# A nanobody against a plasmid stabilization protein from Flavobacteriales

The nanobody covers a surface of the Flavobacteriales plasmid stabilization protein formed mainly by helices and a strand near the N-terminus. Nonpolar side chains lie there among several lysines and arginines.

Target sequence: MKFKVLADPRVQLDLQEAMDFLKSRRKGLELRFIADYKNCLRILGTNPFFDVRYNEIRCLPLQVFKYLIRFKVDEENKTVIVITVISTYRDPKTSWLQK

Starting nanobody: QVQLVESGGGLVQAGGSLRLSCAASGRTASYYDMGWFRQAQGKEREFVATISPGGSYTYYTNSVKGRFTISRDDATNTVYLQMNSLKPEDTAIYYCAAERSIFTLDPDNLEYYAYWGQGTQVTVSS

Structure prediction before any mutation:
Amino acid sequence: MKFKVLADPRVQLDLQEAMDFLKSRRKGLELRFIADYKNCLRILGTNPFFDVRYNEIRCLPLQVFKYLIRFKVDEENKTVIVITVISTYRDPKTSWLQK
Amino acid sequence: QVQLVESGGGLVQAGGSLRLSCAASGRTASYYDMGWFRQAQGKEREFVATISPGGSYTYYTNSVKGRFTISRDDATNTVYLQMNSLKPEDTAIYYCAAERSIFTLDPDNLEYYAYWGQGTQVTVSS
């Protein structure tokens, strides 16, 4: 089963903020972040049915970087909608995902 | 803006090899999924391979899996397609493509790509 992955316009701002931060820490980290993020989108495109946290929102942490993808699934249209991408240092509820 | 220029096509005997190159220009080209598509005479353009930023994910259409290898060199903004064990059915114009946006994903769909090269001809004689 294949899902298209779309994003709320806010996600562009979320990603730019993350990339700018990571680039300021070390040149090249933003490329690795993009790779990690895109890999997670591929996971969602293959099977997005992670447990619902609340209000139909599901979560998938990045595998390398301490960021969390928050998304919804529109099963009827076979579409994943990414709502936000947030740092786990900025959301105490998600700090446990990187253990 | 991203501009793409393919090279490396040509005539080769069945069983032979070719390496295609795609030079990308633009300061953010390394942030995008890049792909190869091909179009045989009288047929629709079809997906061949895709590669993610940093090269961590690659995907191939079934007919080329095990024979073709996509790679990228982000220092030179170049994407490659190494084509081994070529068959007459691989004859086509090969196009390099770059994705429209980094925050969505539909990489085997033509509409996912916003930037295309001019194409390079590959002809495999039997």

Numbering is sequential along each chain and follows no antibody scheme. All three binding loops take part. In CDR1, Y31 rests on target M19, E30, L31 and I34, while in CDR2, P53 and Y57 meet target I34 and R42, respectively. CDR3 residues 102 to 106 reach from the helices to the strand, and binder D33 and E99 form salt bridges with target K38. All structures and effects on binding described here are computed predictions, not laboratory measurements. Each round mutates the working design, the best nanobody so far.

Round 1. S101R, in CDR3, is computed to be unfavorable. The serine only grazes target K38, and with arginine the complex has no reliable predicted arrangement. A long cation may be poorly tolerated beside that lysine, and serine stays.

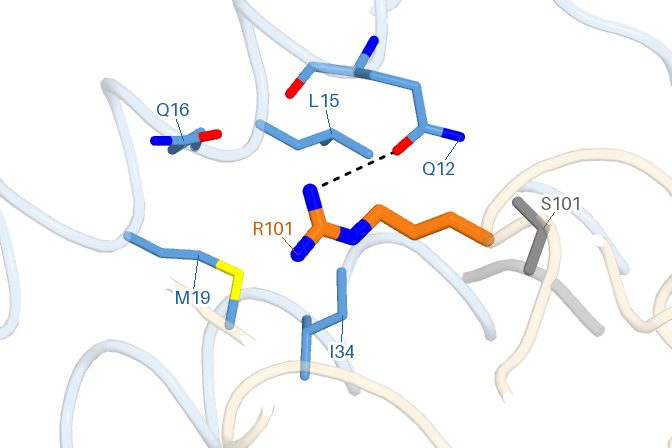
S101R, with the old side chain in gray, the new one in orange, and target Q12, L15, Q16, M19 and I34 in blue. The close-ups each come from a single predicted structure, whose polar contacts are dashed; the text follows the consensus of the predictions, so the two can differ.

Round 2. The CDR3 mutation D106Y is computed to be neutral. Aspartate lies against target K4, and tyrosine keeps that contact while also reaching target L6. The added packing brings no evident advantage, so the mutation is not carried forward.

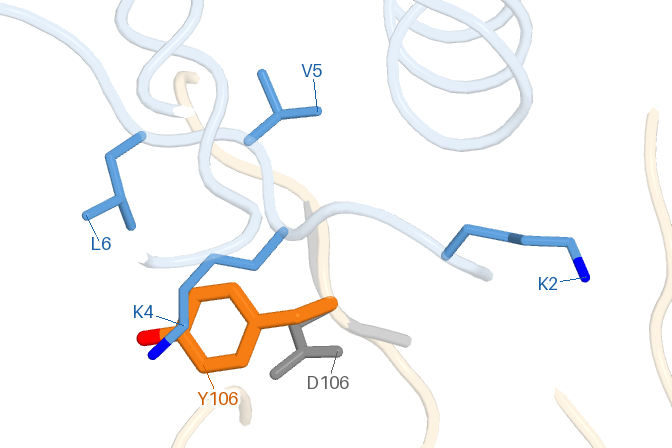
D106Y beside target K2, K4, V5 and L6.

Round 3. In CDR2, Y57R is computed to be unfavorable. Tyrosine packs against target R42, whereas the arginine variant cannot be placed with confidence. Exchanging an aromatic ring for a positive charge next to another arginine plausibly introduces repulsion. Tyrosine is retained.

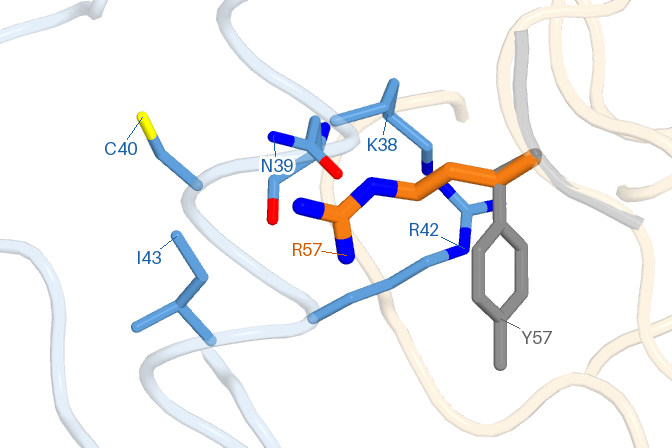
Y57R laid onto the earlier design's pose, with target K38, N39, C40, R42 and I43.

Round 4. G54L adds a side chain to CDR2 and is computed to be favorable. Glycine has no lasting contact, but leucine settles against target L31 and R32. The gain probably comes from covering the target's leucine and the hydrocarbon portion of its arginine. L54 enters the working design.

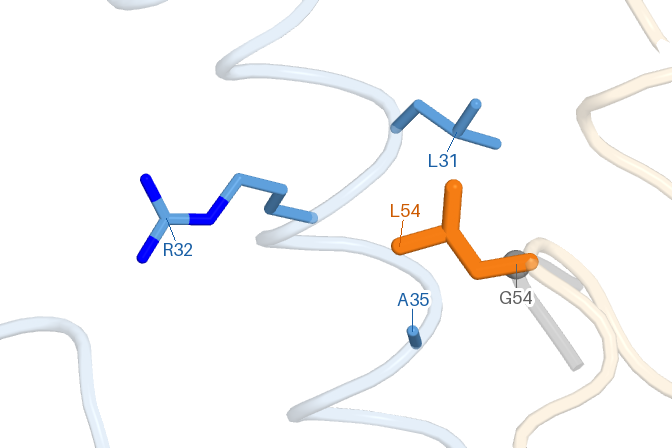
G54L with target L31, R32 and A35.

Round 5. At the same position, L54D is computed to be unfavorable. Leucine's packing on target L31 and R32 gives way to an uncertain binding mode. Although aspartate could in principle pair with the arginine, the result suggests that nonpolar surface suits this spot better. Leucine remains.

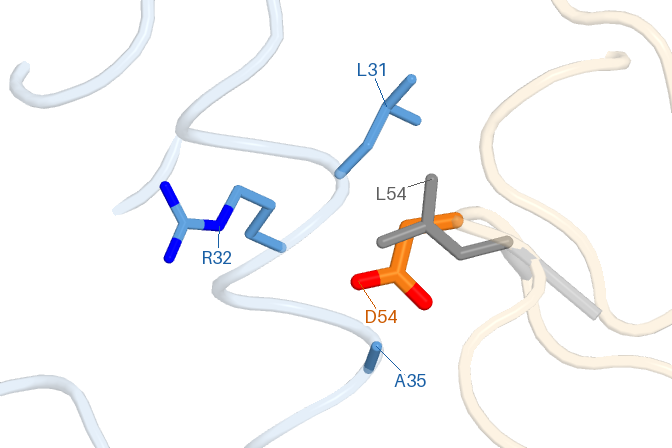
L54D with target L31, R32 and A35.

Round 6. L105N, in CDR3, is computed to be favorable. Leucine touches target M1, V5, L41 and R42, and its backbone hydrogen-bonds to that of V5. Asparagine keeps the bond and the packing on V5 and L41 but gives up the other contacts. Elsewhere, binder P53 meets target K38 and binder D106 gains a salt bridge with target K2, changes that may outweigh the local loss. The working design now carries L54 and N105.

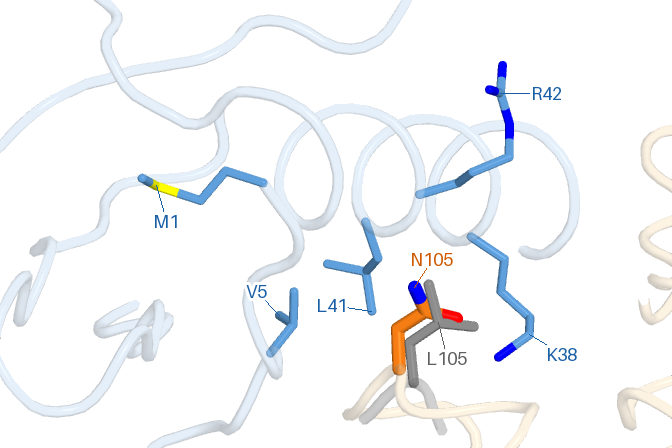
L105N among target M1, V5, K38, L41 and R42.

Round 7. Removing a hydroxyl from CDR1 through Y31F is computed to be unfavorable. Both rings pack against target M19, E30, L31 and I34, but only tyrosine hydrogen-bonds to E30. That bond is a likely source of the difference, though the salt bridge from binder D106 to target K2 also disappears. Tyrosine stays.

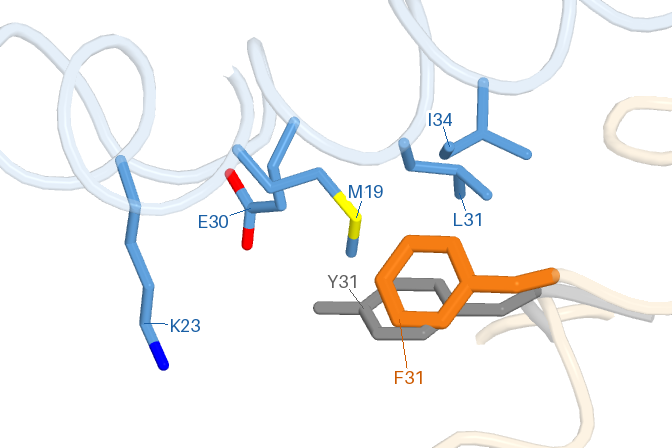
Y31F against target M19, K23, E30, L31 and I34.

Round 8. The CDR3 pair D106K+D108E is computed to be unfavorable and is set aside. Both aspartates form salt bridges with target K2, and D106 also packs against target K4. The new lysine scarcely reaches K4, and the glutamate finds no steady partner. Hydrogen bonds from binder N105 to target V5 and from binder Y112 to target K38 are lost too. Reversing a charge beside target lysines is a plausible cause, but the two mutations cannot be judged separately.

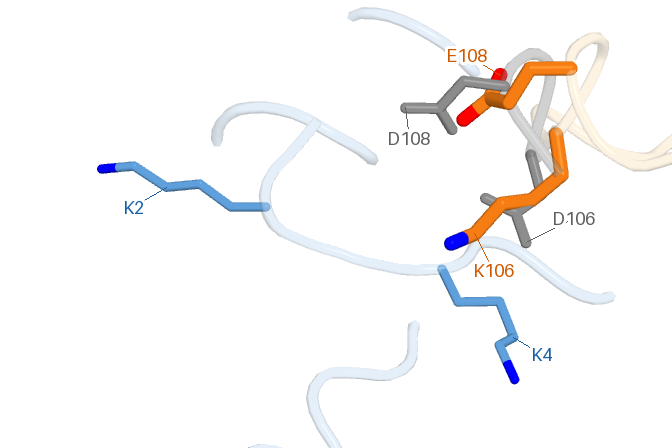
D106K+D108E near target K2 and K4.

Round 9. Y31W enlarges the CDR1 ring and is computed to be strongly unfavorable. Tryptophan still touches target M19, E30 and I34, but lacks tyrosine's contact with target L31 and its hydrogen bond to E30. Binder D106 also slips off target K4. Together with round 7, this suggests that the site favors both the shape and the hydroxyl of tyrosine, which is kept.

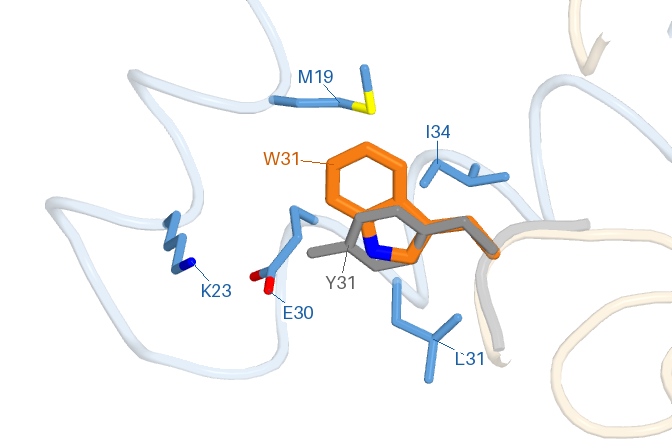
Y31W against target M19, K23, E30, L31 and I34.

Round 10. S30L, in CDR1, is computed to make little difference. Leucine, like serine, only brushes target L31, so its extra nonpolar surface apparently goes unused. Binder D106 loses its packing on target K4 without evident cost. The working design is unchanged.

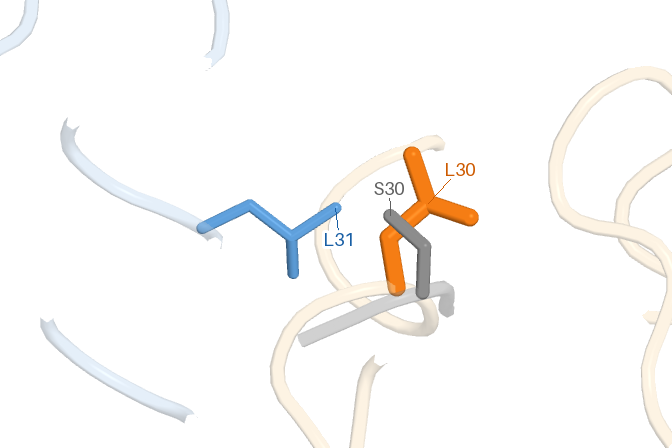
S30L beside target L31.

Round 11. S52G+N105L, spanning CDR2 and CDR3, is computed to be strongly favorable. Neither serine nor glycine at 52 holds a steady target contact. The restored leucine regains target M1 and R42 while keeping V5, L41 and the backbone bond. In CDR2, S56 now packs against target A35, Y57 reaches target M1, and Y59 hydrogen-bonds to the M1 backbone. Binder D106 and D108 lose their salt bridges with target K2. This variant differs from the round 4 design only by S52G, so glycine appears helpful when L105 is present, perhaps by letting CDR2 settle closer. Whether leucine surpasses asparagine alongside G52 is untested. Both mutations are carried forward.

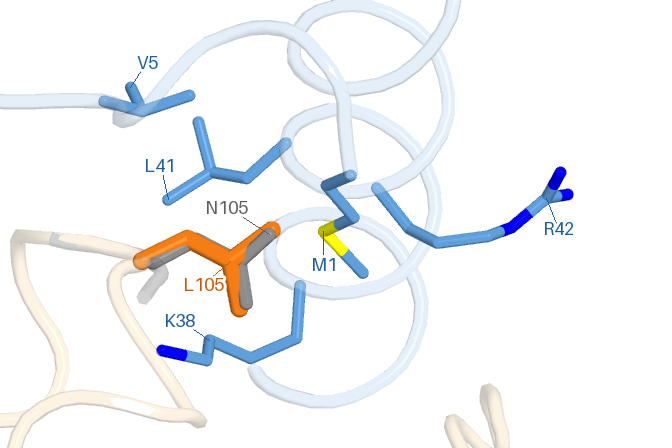
N105L among target M1, V5, K38, L41 and R42.

Round 12. Together, Y59I+D106E, in CDR2 and CDR3, are computed to be unfavorable. Tyrosine packs against target M1 and hydrogen-bonds to its backbone, whereas isoleucine barely reaches it, and binder Y57 loses M1 as well. Glutamate at 106 touches target K4 just as aspartate does. The contacts point toward position 59, although the paired change leaves this unproven. Neither mutation is kept.

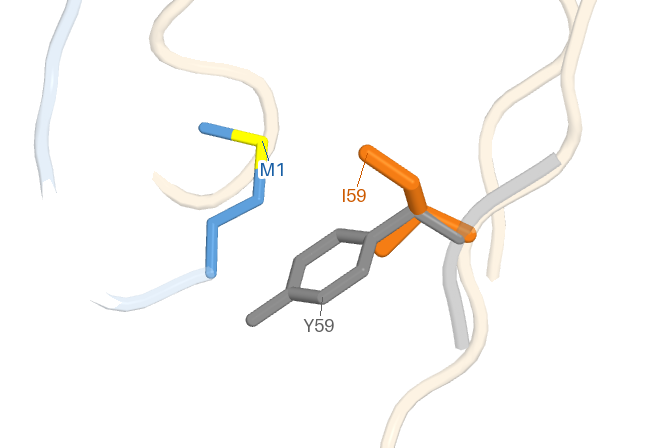
Y59I beside target M1.

Round 13. Placing proline in CDR3 with L105P is computed to be strongly unfavorable. Of leucine's contacts with target M1, V5, L41 and R42, only L41 survives. The backbone bond to V5 vanishes, consistent with proline's lack of an amide hydrogen. Binder Y57 and Y59 both lose target M1, and new packing between binder D33 and target K38 evidently does not compensate. Leucine stays.

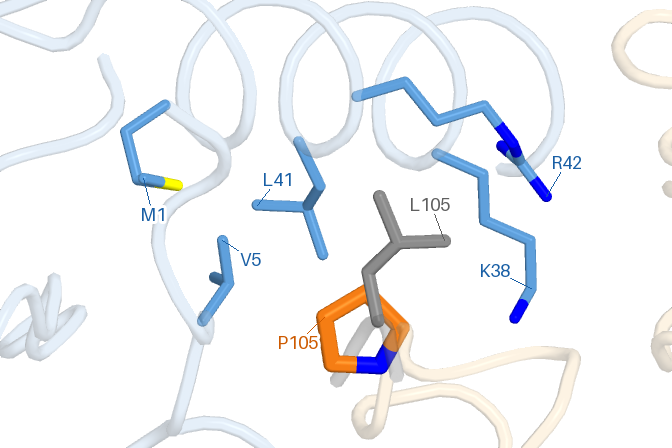
L105P among target M1, V5, K38, L41 and R42.

Round 14. L105V is likewise computed to be strongly unfavorable and is dropped. Valine preserves the backbone bond to target V5 and touches target M1 and L41, but no longer packs against V5 or R42. Binder Y57 loses target M1, while binder I102 gains a backbone hydrogen bond to target K38. Since polar asparagine does well here in round 6, shape may matter more than hydrophobicity: leucine and asparagine both branch one carbon farther from the backbone than valine.

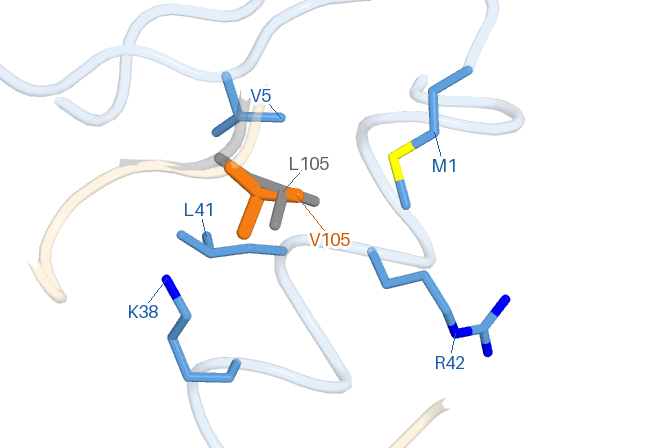
L105V among target M1, V5, K38, L41 and R42.

Round 15. For S56M, in CDR2, the effect is computed to be strongly unfavorable. Serine sits against target A35, whereas methionine lies on target N39. Binder Y57 also shifts to N39, and both it and Y59 lose target M1, though binder I102 gains a backbone bond to target K38. The longer side chain seems to displace the loop, and serine is retained.

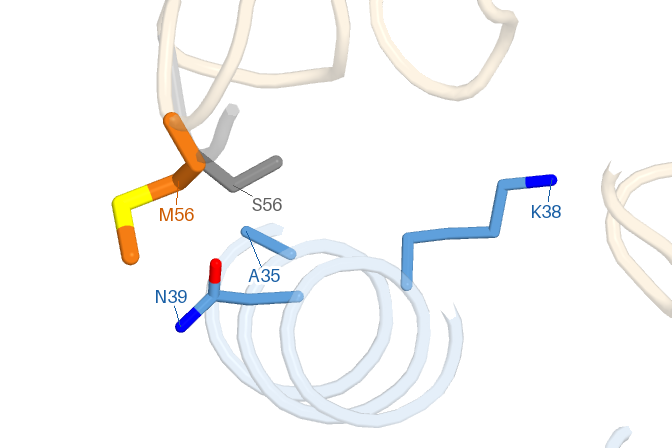
S56M with target A35, K38 and N39.

Round 16. S56T adds a methyl group at the same position and is computed to be strongly unfavorable. Serine's packing against target A35 dwindles to glancing contacts with A35 and N39, and binder Y57 again loses target M1. Both larger replacements thus suggest that there is little spare room here. Serine stays.

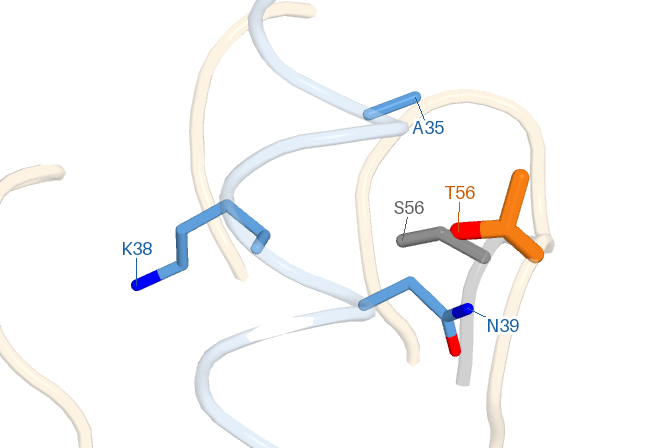
S56T with target A35, K38 and N39.

Round 17. In CDR1, S30N is computed to be neutral. Serine by now packs against target L31, and asparagine does the same. As in round 10, the position appears tolerant, and the working design keeps its serine.

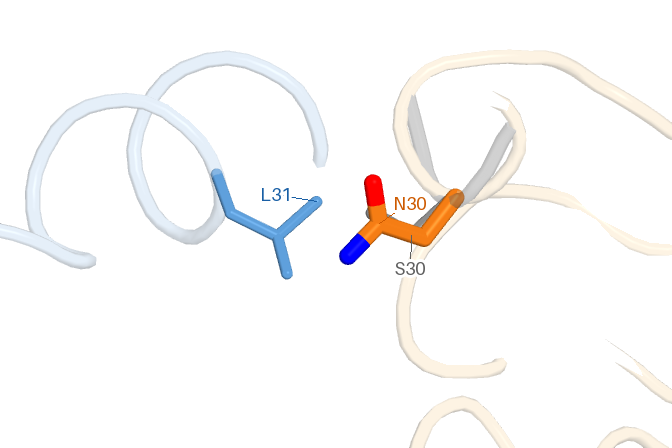
S30N beside target L31.

The best design overall is that of round 11, which differs from the start by S52G+G54L. Its predicted interface is confident, and the net change is computed to be strongly favorable.

Final nanobody: QVQLVESGGGLVQAGGSLRLSCAASGRTASYYDMGWFRQAQGKEREFVATIGPLGSYTYYTNSVKGRFTISRDDATNTVYLQMNSLKPEDTAIYYCAAERSIFTLDPDNLEYYAYWGQGTQVTVSS

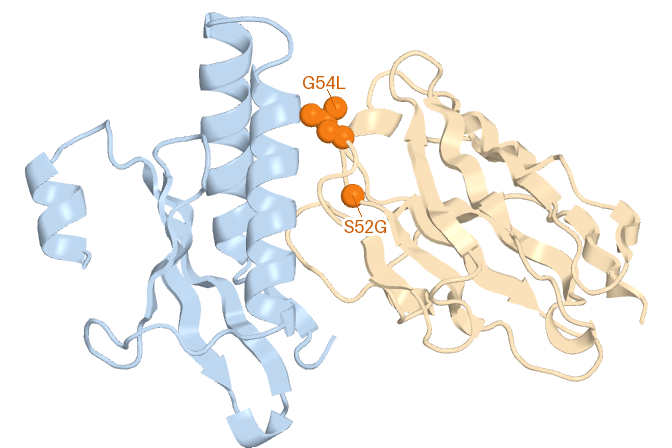
The whole final complex, with the target in pale blue, the binder in pale orange and the side chains that differ from the start as orange spheres.

Over the target's helices, the predictions favor tyrosine at binder position 31, packing on the patch around target M19 and I34 and bonding to E30, and leucine at 54, covering target L31 and R32. They favor small residues at 52 and 56, with tyrosines at 57 and 59 reaching target R42 and M1. At 105, they favor a residue that keeps the backbone bond to target V5 and packs against both V5 and L41, as leucine and asparagine do. Binder D33, E99 and Y112 surround target K38 with charged and polar partners, and I102, F103 and T104 add packing, although none of these is tested by mutation.

Binder position 30 tolerates the replacements tried, and 106 accepts tyrosine. The predictions disfavor new positive charges near the target's lysines and arginines, aspartate at 54, phenylalanine or tryptophan at 31, added bulk at 56, and proline or valine at 105.